Q: The target is 2-dehydro-3-deoxygalactonokinase from Pseudomonadota, possibly a single domain of it.

Target sequence: MNIACLGWGSLIWKTEALPVEGSWLTDGPQVPIEFSRVSDGGELSTAICLNGATVPVLWARLATDSLPAACEALRQREQIPAERTDGVGRLVVGESATGPLSQWARQNQLDAVIWTALPPRFALLEGRTPSVEEAIAWLAGLRGEQQQHARDYIEQVPAQIDTPYRRAIKQQLGWG

Starting nanobody, numbered sequentially along the chain: EVQLVESGGGLVQAGGSLRLSCVASGITMNPNSLAWYRQPPGNERDWVATIRKKKITYADSVKGRFTVSRDNAKNTLYLQMNSLEPEDTATYYCWDITGIIWGQGTLVTVSS

The predicted pose of the binder on its target:
């Protein structure tokens, strides 16, 4: 089974134990992404977002042929609690299902695709998408090392993840 | 691929009620990770409600008027909308928050 992982955030520069084969490729499928998830560490991370820009994301083949092992490796890398059943997205390429991700996967001879499926989050509410004003106010309100960490996150995301919030953050805070 | 189909929208007068449905096909609906969003005309999509496991959370603007429920046997998520106001006019989307692709939505128009 040929398995790939999609990436649009820290997996790219901090892959850790995720068994990526080779390097992260820059010609992945189009996915709507926005800097829309406030993490427990305070950074504003990328997430799949209905208001996000549709951008080519990154991807990498995994060195495992076991889909359960691939999903577990990603769950552990993301430090998602085992009881949280919604933190890892997956698609098994099927014979009858069609859509842009399935088509992209078939073109690349993939049997399955996985990704980090943590949603937008603001004010501790899963699914709540911050406005750009809320996002900028959050970042500007961080202090010390927490603010530096949040800035480093945004500046390390590959430039192809070019989103409205990223542009506004650069314009208003000078980050990036 | 995630395929979610919203239905039940329409024209309703202020103070009225509608029930929206969201049916999943090609996947088993994830009972822990579902949300409703709405897009008012000319605006961005706004979060309405999230259902994760047994906990349901609502945007302040709809709390007490809107109720989310689900029927896992039918792979269906519901949004009951009561005491509708003109500002509730929007295209309503359901979303499995782990999914990459969502449906076309269902239009709700609330006339004054």
């Amino acid at each position: 089974m040929n398995i790939a992982c999609l990436g649009w955030g820290s997996l790219i520069w901090k892959t850790e134990a995720l068994p990526v084969e080779g390097s992260w490729l820059t010609d992945g499928p189009q996915v709507p992404i926005e800097f829309s998830r406030v993490s427990d560490g305070g950074e504003l991370s990328t997430a799949i977002c209905l208001n996000g820009a549709t951008v080519p994301v990154l991807w990498a083949r995994l060195a495992t042929d076991s889909l359960p092992a691939a999903c577990e490796a990603l769950r552990q890398r993301e430090q998602i609690p085992a009881e949280r059943t919604d933190g890892v997205g997956r698609l098994v390429v099927g014979e009858s299902a069609t859509g842009p991700l399935s088509q992209w996967a078939r073109q690349n001879q993939l049997d399955a695709v996985i990704w980090t499926a943590l949603p937008p989050r603001f004010a501790l509410l899963e699914g709540r998408t911050p406005s750009v004003e809320e996002a900028i106010a959050w970042l500007a309100g961080l202090r010390g090392e927490q603010q530096q960490h949040a800035r480093d996150y945004i500046e390390q995301v590959p430039a192809q993840i070019d989103t409205p919030y990223r542009r506004a953050i650069k314009q208003q805070l000078g980050w990036g | 691929e995630v395929q979610l189909v919203e239905s039940g929208g329409g024209l309703v007068q202020a103070g009225g009620s509608l029930r929206l449905s969201c049916v999943a096909s090609g996947i088993t609906m994830n009972p822990n990770s579902l949300a409703w969003y709405r897009q008012p005309p000319g605006n961005e999509r706004d979060w309405v409600a999230t259902i994760r496991k047994k906990k349901i959370t609502y945007a302040d603007s709809v709390k007490g008027r809107f109720t989310v429920s689900r029927d896992n046997a039918k792979n269906t998520l519901y949004l009951q909308m009561n005491s509708l106001e003109p500002e509730d006019t929007a295209t309503y989307y359901c979303w499995d928050i782990t999914g990459i692709i969502w449906g076309q939505g269902t239009l709700v128009t609330v006339s004054s």

A: All structures and binding changes here come from computation, not from experiment.

Q: The first mutant is P31S/N32S, in the binder's CDR1. P31 has no steady contact, while N32 hydrogen-bonds to target T85. What happens?

A: The pair is predicted to improve binding and becomes the parent, the design that later mutants build on and are compared with. Neither serine holds a steady contact, so the contacts don't explain the gain.

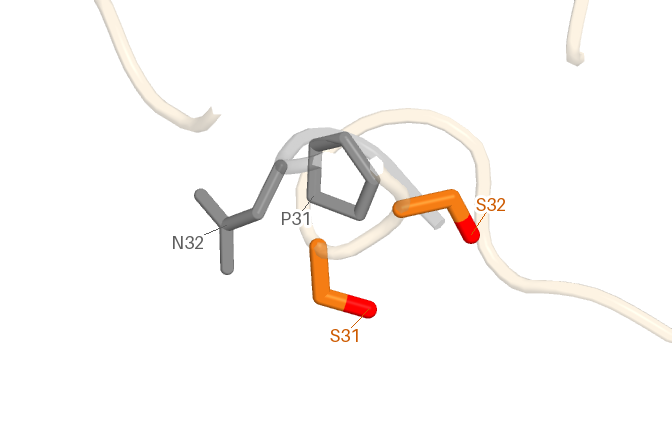
P31S and N32S, with the old binder laid onto the new pose, old side chains gray and new ones orange; target residues, blue in close-ups, are too distant to appear. In every panel, a dashed line is a polar contact in that particular model; a bond that most other predictions lack is treated as absent in the text.

Q: What about S33R/T50Y/R52Q/I100T? Binder S33 hydrogen-bonds to target D86. In CDR2, T50 bonds to the target's E126 backbone and R52 forms a salt bridge with D86. In CDR3, I100 rests against target V31, I48 and W115.

A: Predicted affinity decreases sharply. R33 takes over the salt bridge but sits near the target's positive R84, and Q52 hydrogen-bonds to D86. Y50 loses the backbone bond, and T100 trades target I48 for L101. Any of these could contribute.

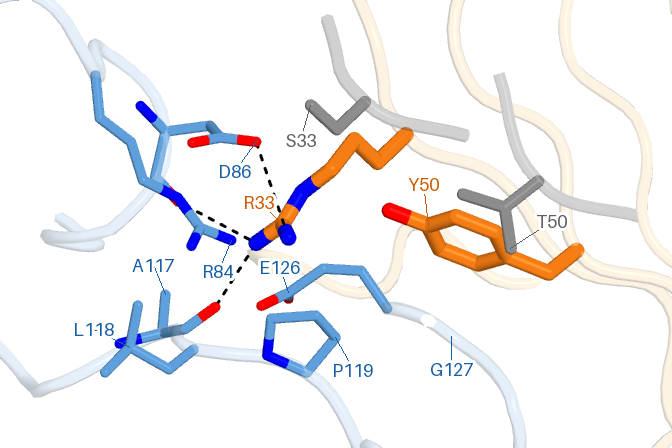
S33R and T50Y with target R84, D86, P119, E126 and G127.

Q: And R52N/I97L/G99L/I100Y? Binder R52 pairs with target D86, I97 lies against P119, G99 grazes I48 and W115, and I100 fills the V31/I48/W115 patch.

A: This is predicted to be neutral, so the parent stays. N52 hydrogen-bonds to D86, L97 adds target I48, A117 and a backbone bond to W115, and L99 makes only glancing contact. Y100 keeps the whole patch and adds L101. The patch seems to have room for a ring, though gains and losses may cancel.

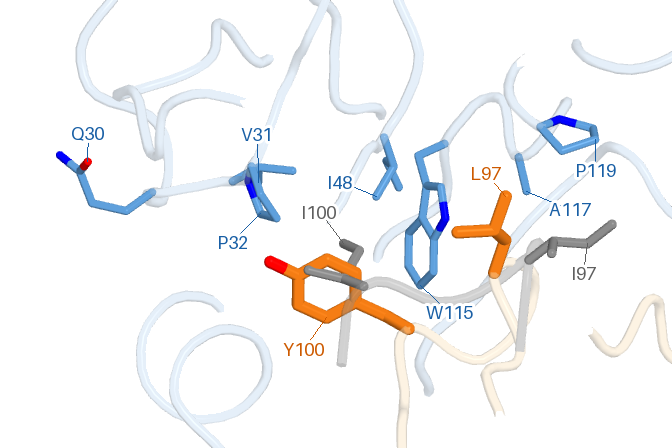
I100Y and I97L with target V31, I48, W115, A117 and P119.

Q: S33A/T50I removes two binder hydroxyls, one bonded to target D86 and the other to the E126 backbone. How does it fare?

A: It is computed to be strongly unfavorable. A33 only brushes D86, and I50 leans on target G127 without a hydrogen bond. These polar partners probably need the hydroxyls, although the two losses can't be separated.

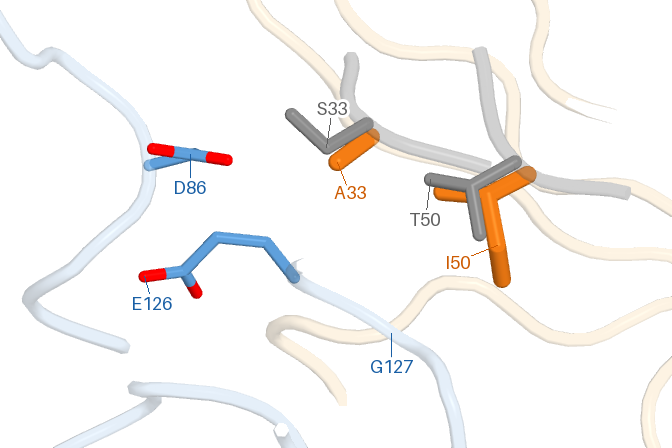
T50I and S33A with target D86, E126 and G127.

Q: Next is T50S/G99D. Binder T50 touches and bonds to target E126, while G99 lightly meets I48 and W115.

A: The swaps are predicted to impair binding severely, and no reliable bound arrangement emerges. Serine keeps a hydroxyl but lacks the methyl that may orient it, while aspartate brings charge beside a hydrophobic patch. Either could be responsible.

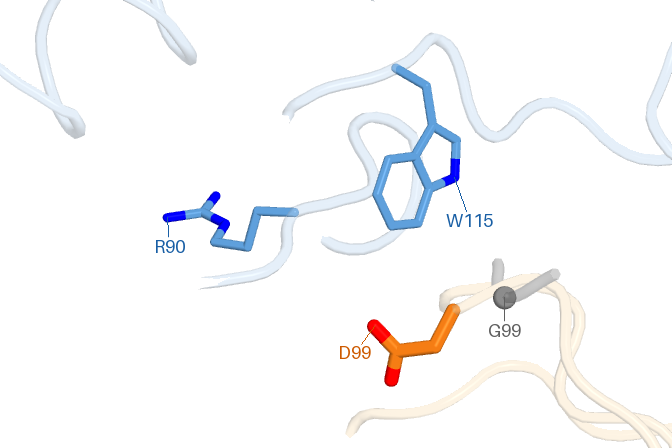
G99D, laid onto the parent's pose, with target R90 and W115.

Q: What does T57S/I97N do? Binder T57, in CDR2, sits against target L125, and I97 against P119.

A: Predicted affinity increases, and this mutant is the new parent. N97 keeps P119 and adds a hydrogen bond to the target's A117 backbone, while S57 only skims L125 and E126. Binder T50 now bonds to the G127 backbone. Satisfying a backbone group with the amide is a plausible benefit, but neither swap is isolated.

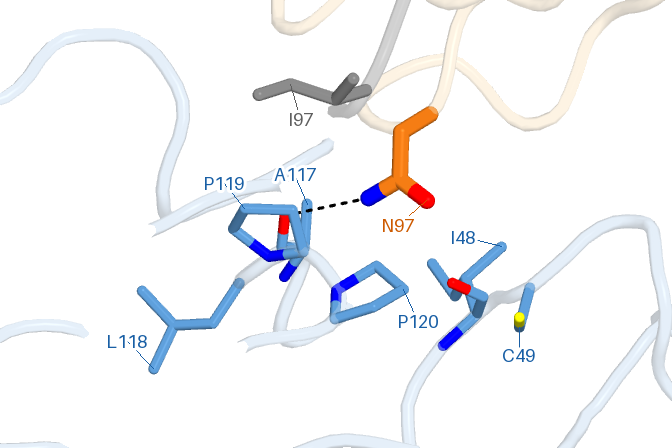
I97N with target I48, A117, P119 and P120.

Q: Consider S31V/S32H/W95A/T98K. Both binder serines lie loosely by target D86. In CDR3, W95 covers target P32, I48 and L50, and T98 contacts D86 and A117 while its backbone bonds to W115.

A: The set is predicted to be highly deleterious, with no dependable docking. Alanine probably leaves the hydrophobic surface under W95 uncovered, and lysine may be too long for the space at 98. The CDR1 swaps could also matter.

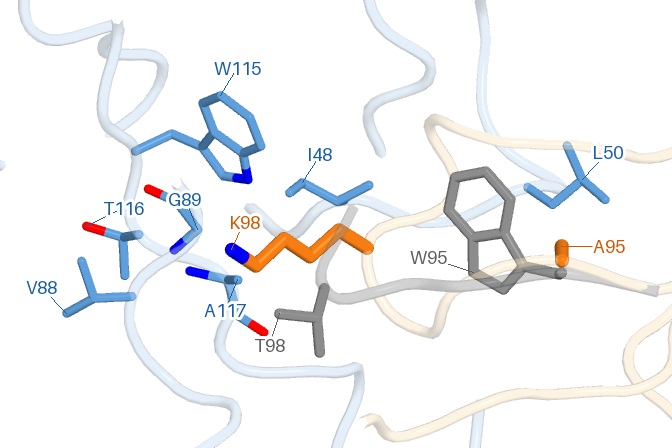
T98K and W95A, laid onto the parent's pose, with target I48, L50, W115 and A117.

Q: How about S33N/N97D? Binder S33 now only grazes target D86 and P119, and N97 bonds to the A117 backbone.

A: Predicted affinity falls steeply, and the binder's placement is uncertain. Aspartate matches asparagine in shape but cannot donate a hydrogen bond to a backbone carbonyl, which may be what A117 requires. The larger residue at 33 might also fit poorly.

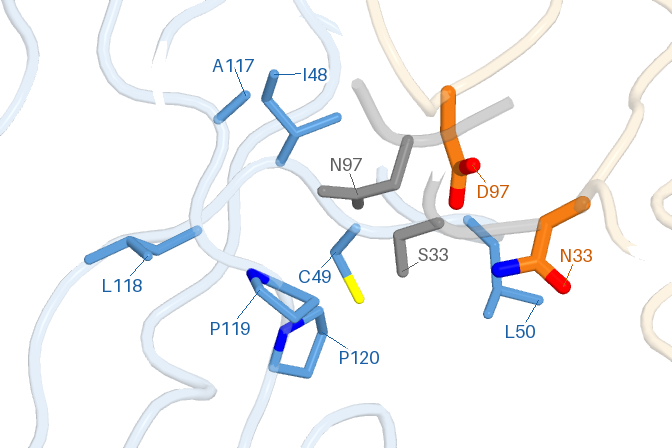
N97D and S33N with target I48, A117 and P119.

Q: Then comes S31N/S33R/W95Y/T98K. The binder's serines sit lightly by target D86, W95 spans P32, I48 and L50, and T98 meets D86, W115 and A117.

A: This is computed to be very unfavorable and yields no convincing complex. The acidic D86 might seem to invite positive residues, but long side chains could crowd it, and the target's R84 is close. Tyrosine also offers less surface than tryptophan.

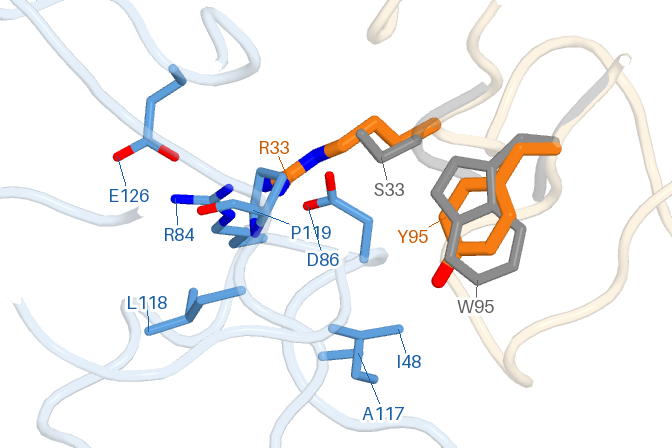
W95Y and S33R, laid onto the parent's pose, with target I48, R84, D86 and P119.

Q: What of S31W/I100L? Binder S31 just reaches target T85 and D86, and I100 contacts V31, I48 and W115.

A: It is predicted to impair binding. W31 finds no steady partner, and L100 keeps target V31 and W115 but exchanges I48 for L101. Shape may matter here as well as hydrophobicity, though the tryptophan could carry its own cost.

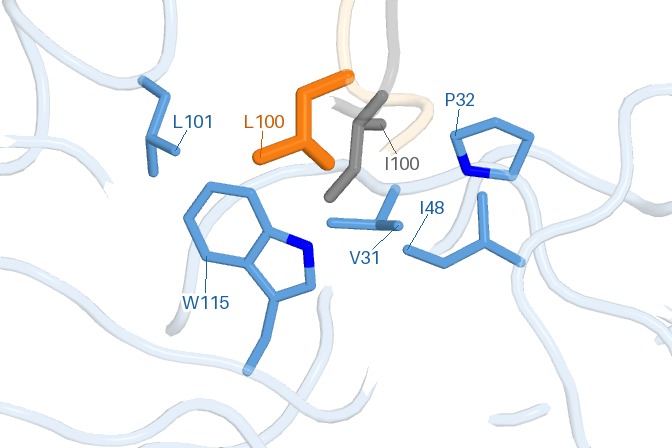
I100L with target V31, I48, L101 and W115.

Q: Take S31A/S33L/N97D/G99T. Binder S31 and S33 graze target D86, N97 bonds to the A117 backbone, and G99 brushes W115.

A: A large decrease in affinity is predicted, with no trustworthy binding geometry. As in S33N/N97D, the amide at 97 goes and position 33 grows, so the same explanations may apply and remain entangled.

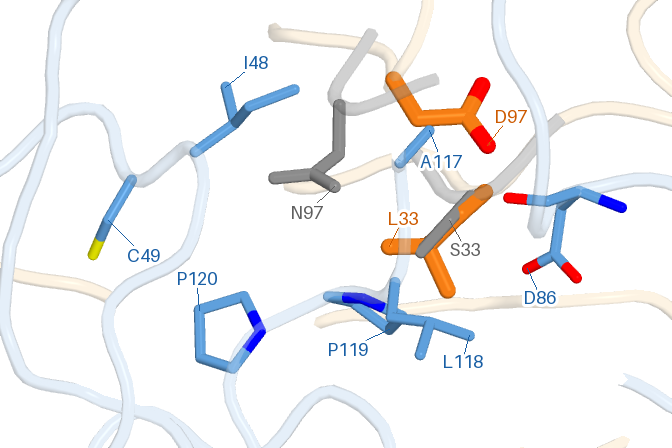
N97D and S33L, laid onto the parent's pose, with target D86, A117 and P119.

Q: And T50S/R52Q? Binder T50 bonds to the target's G127 backbone, while R52 contacts E126 and pairs with D86.

A: The mutant is predicted to be strongly deleterious. The binder shifts, bringing both new residues against target L50, with Q52 bonding to the G127 backbone. Framework R45 loses its bond to the L50 backbone. Since R52N was tolerated in another combination, losing the salt bridge seems an incomplete explanation, and threonine at 50 may help hold the binder in place.

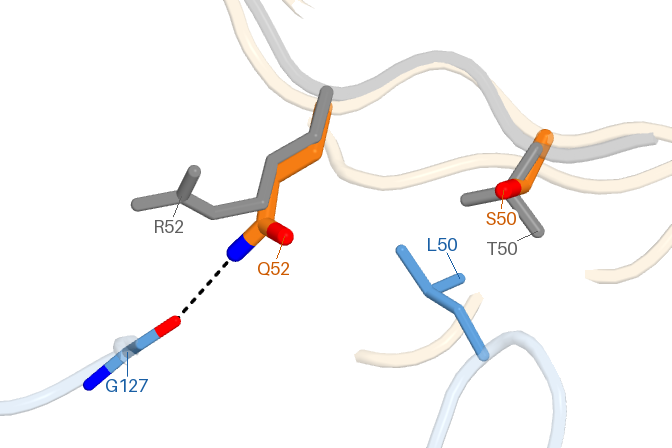
R52Q and T50S, with the old binder laid onto the new pose, near target L50 and G127.

Q: What happens with S33A/T50V/T98S/G99S? Binder S33 grazes target D86, T50 bonds to G127, T98 lies against D86 and A117, and G99 skims W115.

A: Predicted affinity drops a long way. V50 still touches G127 but cannot hydrogen-bond through its side chain, and S98 keeps the backbone bond to W115 while losing D86 and A117. A33 and S99 remain marginal contacts. Both threonines may need their hydroxyl and methyl together.

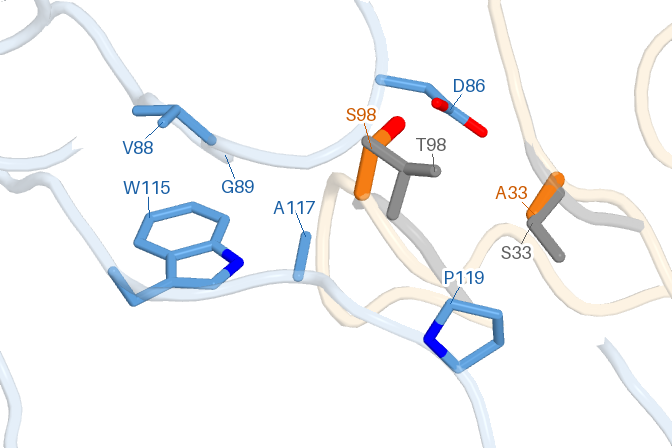
T98S and S33A with target D86, W115, A117 and P119.

Q: Next is S32N/T50I/K53H/I100Q. Binder S32 and CDR2's K53 lightly touch target D86 and E83 respectively, T50 bonds to G127, and I100 occupies the V31/I48/W115 patch.

A: These swaps are predicted to impair binding greatly, leaving no credible placement. The likely costs are the missing hydroxyl at 50 and a polar amide facing hydrophobic side chains at 100.

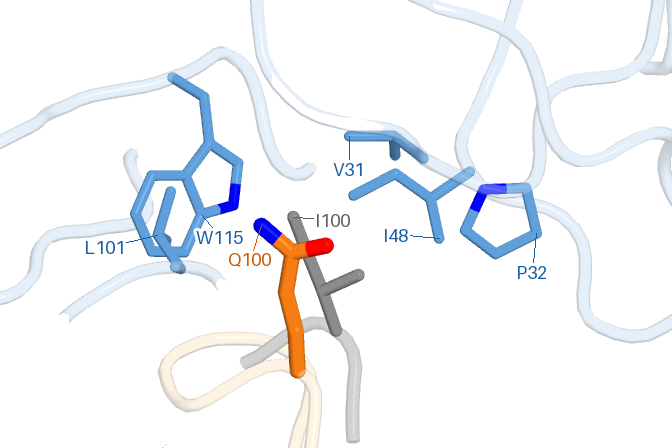
I100Q with target V31, I48 and W115.

Q: How does K53D/G99A fare? Binder K53 has only a faint contact with target E83, as G99 does with W115.

A: It is predicted to be beneficial and takes over as parent. D53 has no steady partner, and A99 still only brushes W115. The gain may be indirect: binder S31 and S57 acquire bonds to the target backbone at D86 and E126, and R52 now contacts R84.

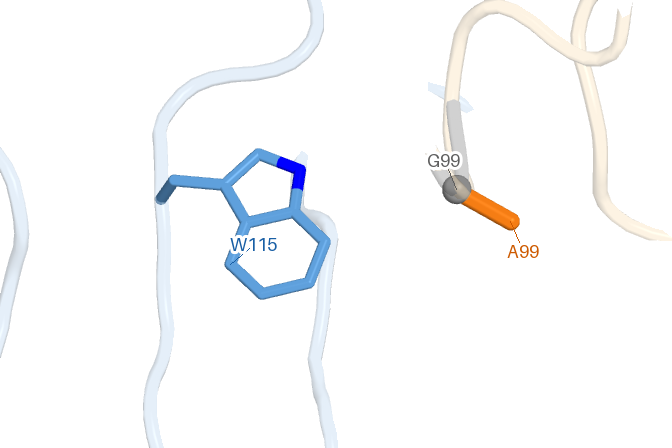
G99A with target W115.

Q: What about R52H/N97S? Binder R52 pairs with target D86 beside R84, and N97 contacts I48 and P119 while bonding to A117.

A: The pair is computed to be unfavorable. H52 rests on target E126 without the salt bridge, and S97 keeps only P119. The new bonds from binder S31 and S57 disappear too. Serine may be too short to reach the A117 backbone, though both swaps give up contacts.

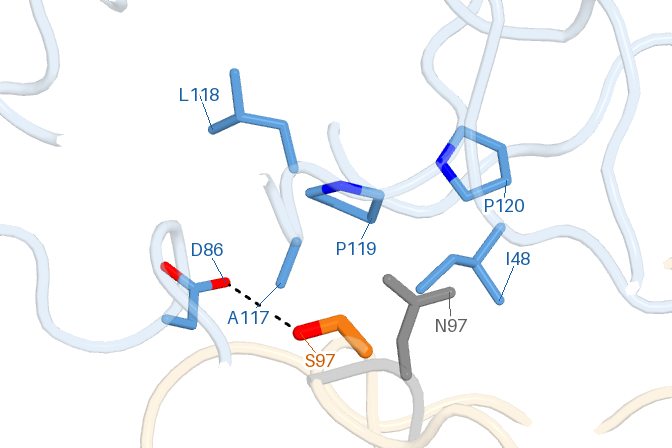
N97S with target I48, A117 and P119.

Q: And S31G/S32N/R52T/D53Y? Binder S31 bonds backbone to backbone with target D86, S32 grazes it, R52 pairs with it near R84, and D53 has no steady contact.

A: This mutant is predicted to improve binding and becomes the parent. G31 keeps the D86 bond and adds one to T85, while N32 touches both lightly. T52 settles against E126, Y53 lies on R84 and D86, and binder S33 regains its hydrogen bond to D86. Glycine's flexibility and the removal of a positive charge near R84 may together outweigh the lost salt bridge.

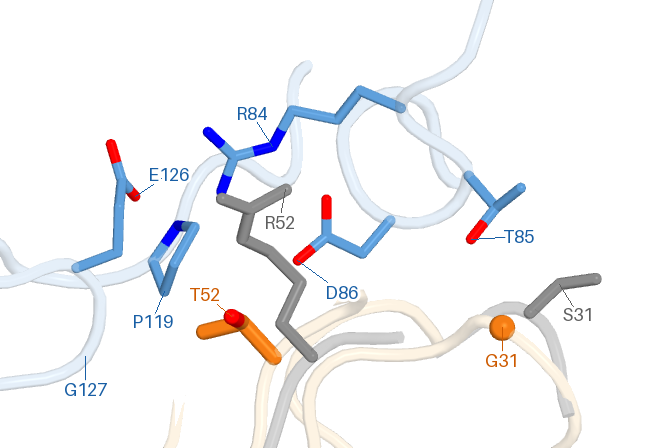
R52T and S31G with target R84, T85, D86 and E126.

Q: Which design is best overall?

A: That last one, with a confidently modelled interface and predicted affinity far above the start. Its net changes are P31G/R52T/K53Y/T57S/I97N/G99A.

Final sequence: EVQLVESGGGLVQAGGSLRLSCVASGITMNGNSLAWYRQPPGNERDWVATITYKKISYADSVKGRFTVSRDNAKNTLYLQMNSLEPEDTATYYCWDNTAIIWGQGTLVTVSS

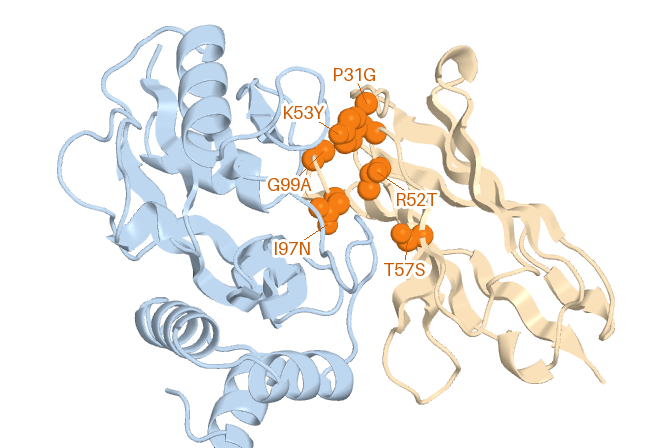
The final complex, with the target pale blue, the binder pale orange and side chains that differ from the start as orange spheres.

Q: What does this target want from a binder?

A: The predictions favor hydrophobic cover for target V31, P32, I48, L50 and W115, supplied by binder W95 and I100. Framework Y37, R45 and W102 also gather around L50, and W47 meets R128 and T129.

Around that core, they favor compact, neutral hydrogen-bonding residues: binder S33 to target D86, and T50, S57, N97 and T98 to the backbone at G127, E126, A117 and D86 respectively. Glycine at binder 31 and tyrosine at 53 suit the R84–D86 loop, where a salt bridge from 52 appears dispensable.

They argue against replacing binder S33, T50, W95 or T98, against aspartate or serine at 97, and against polar side chains at 99 or threonine or glutamine at 100. Every mutant changes several residues, so these preferences are inferences from combinations.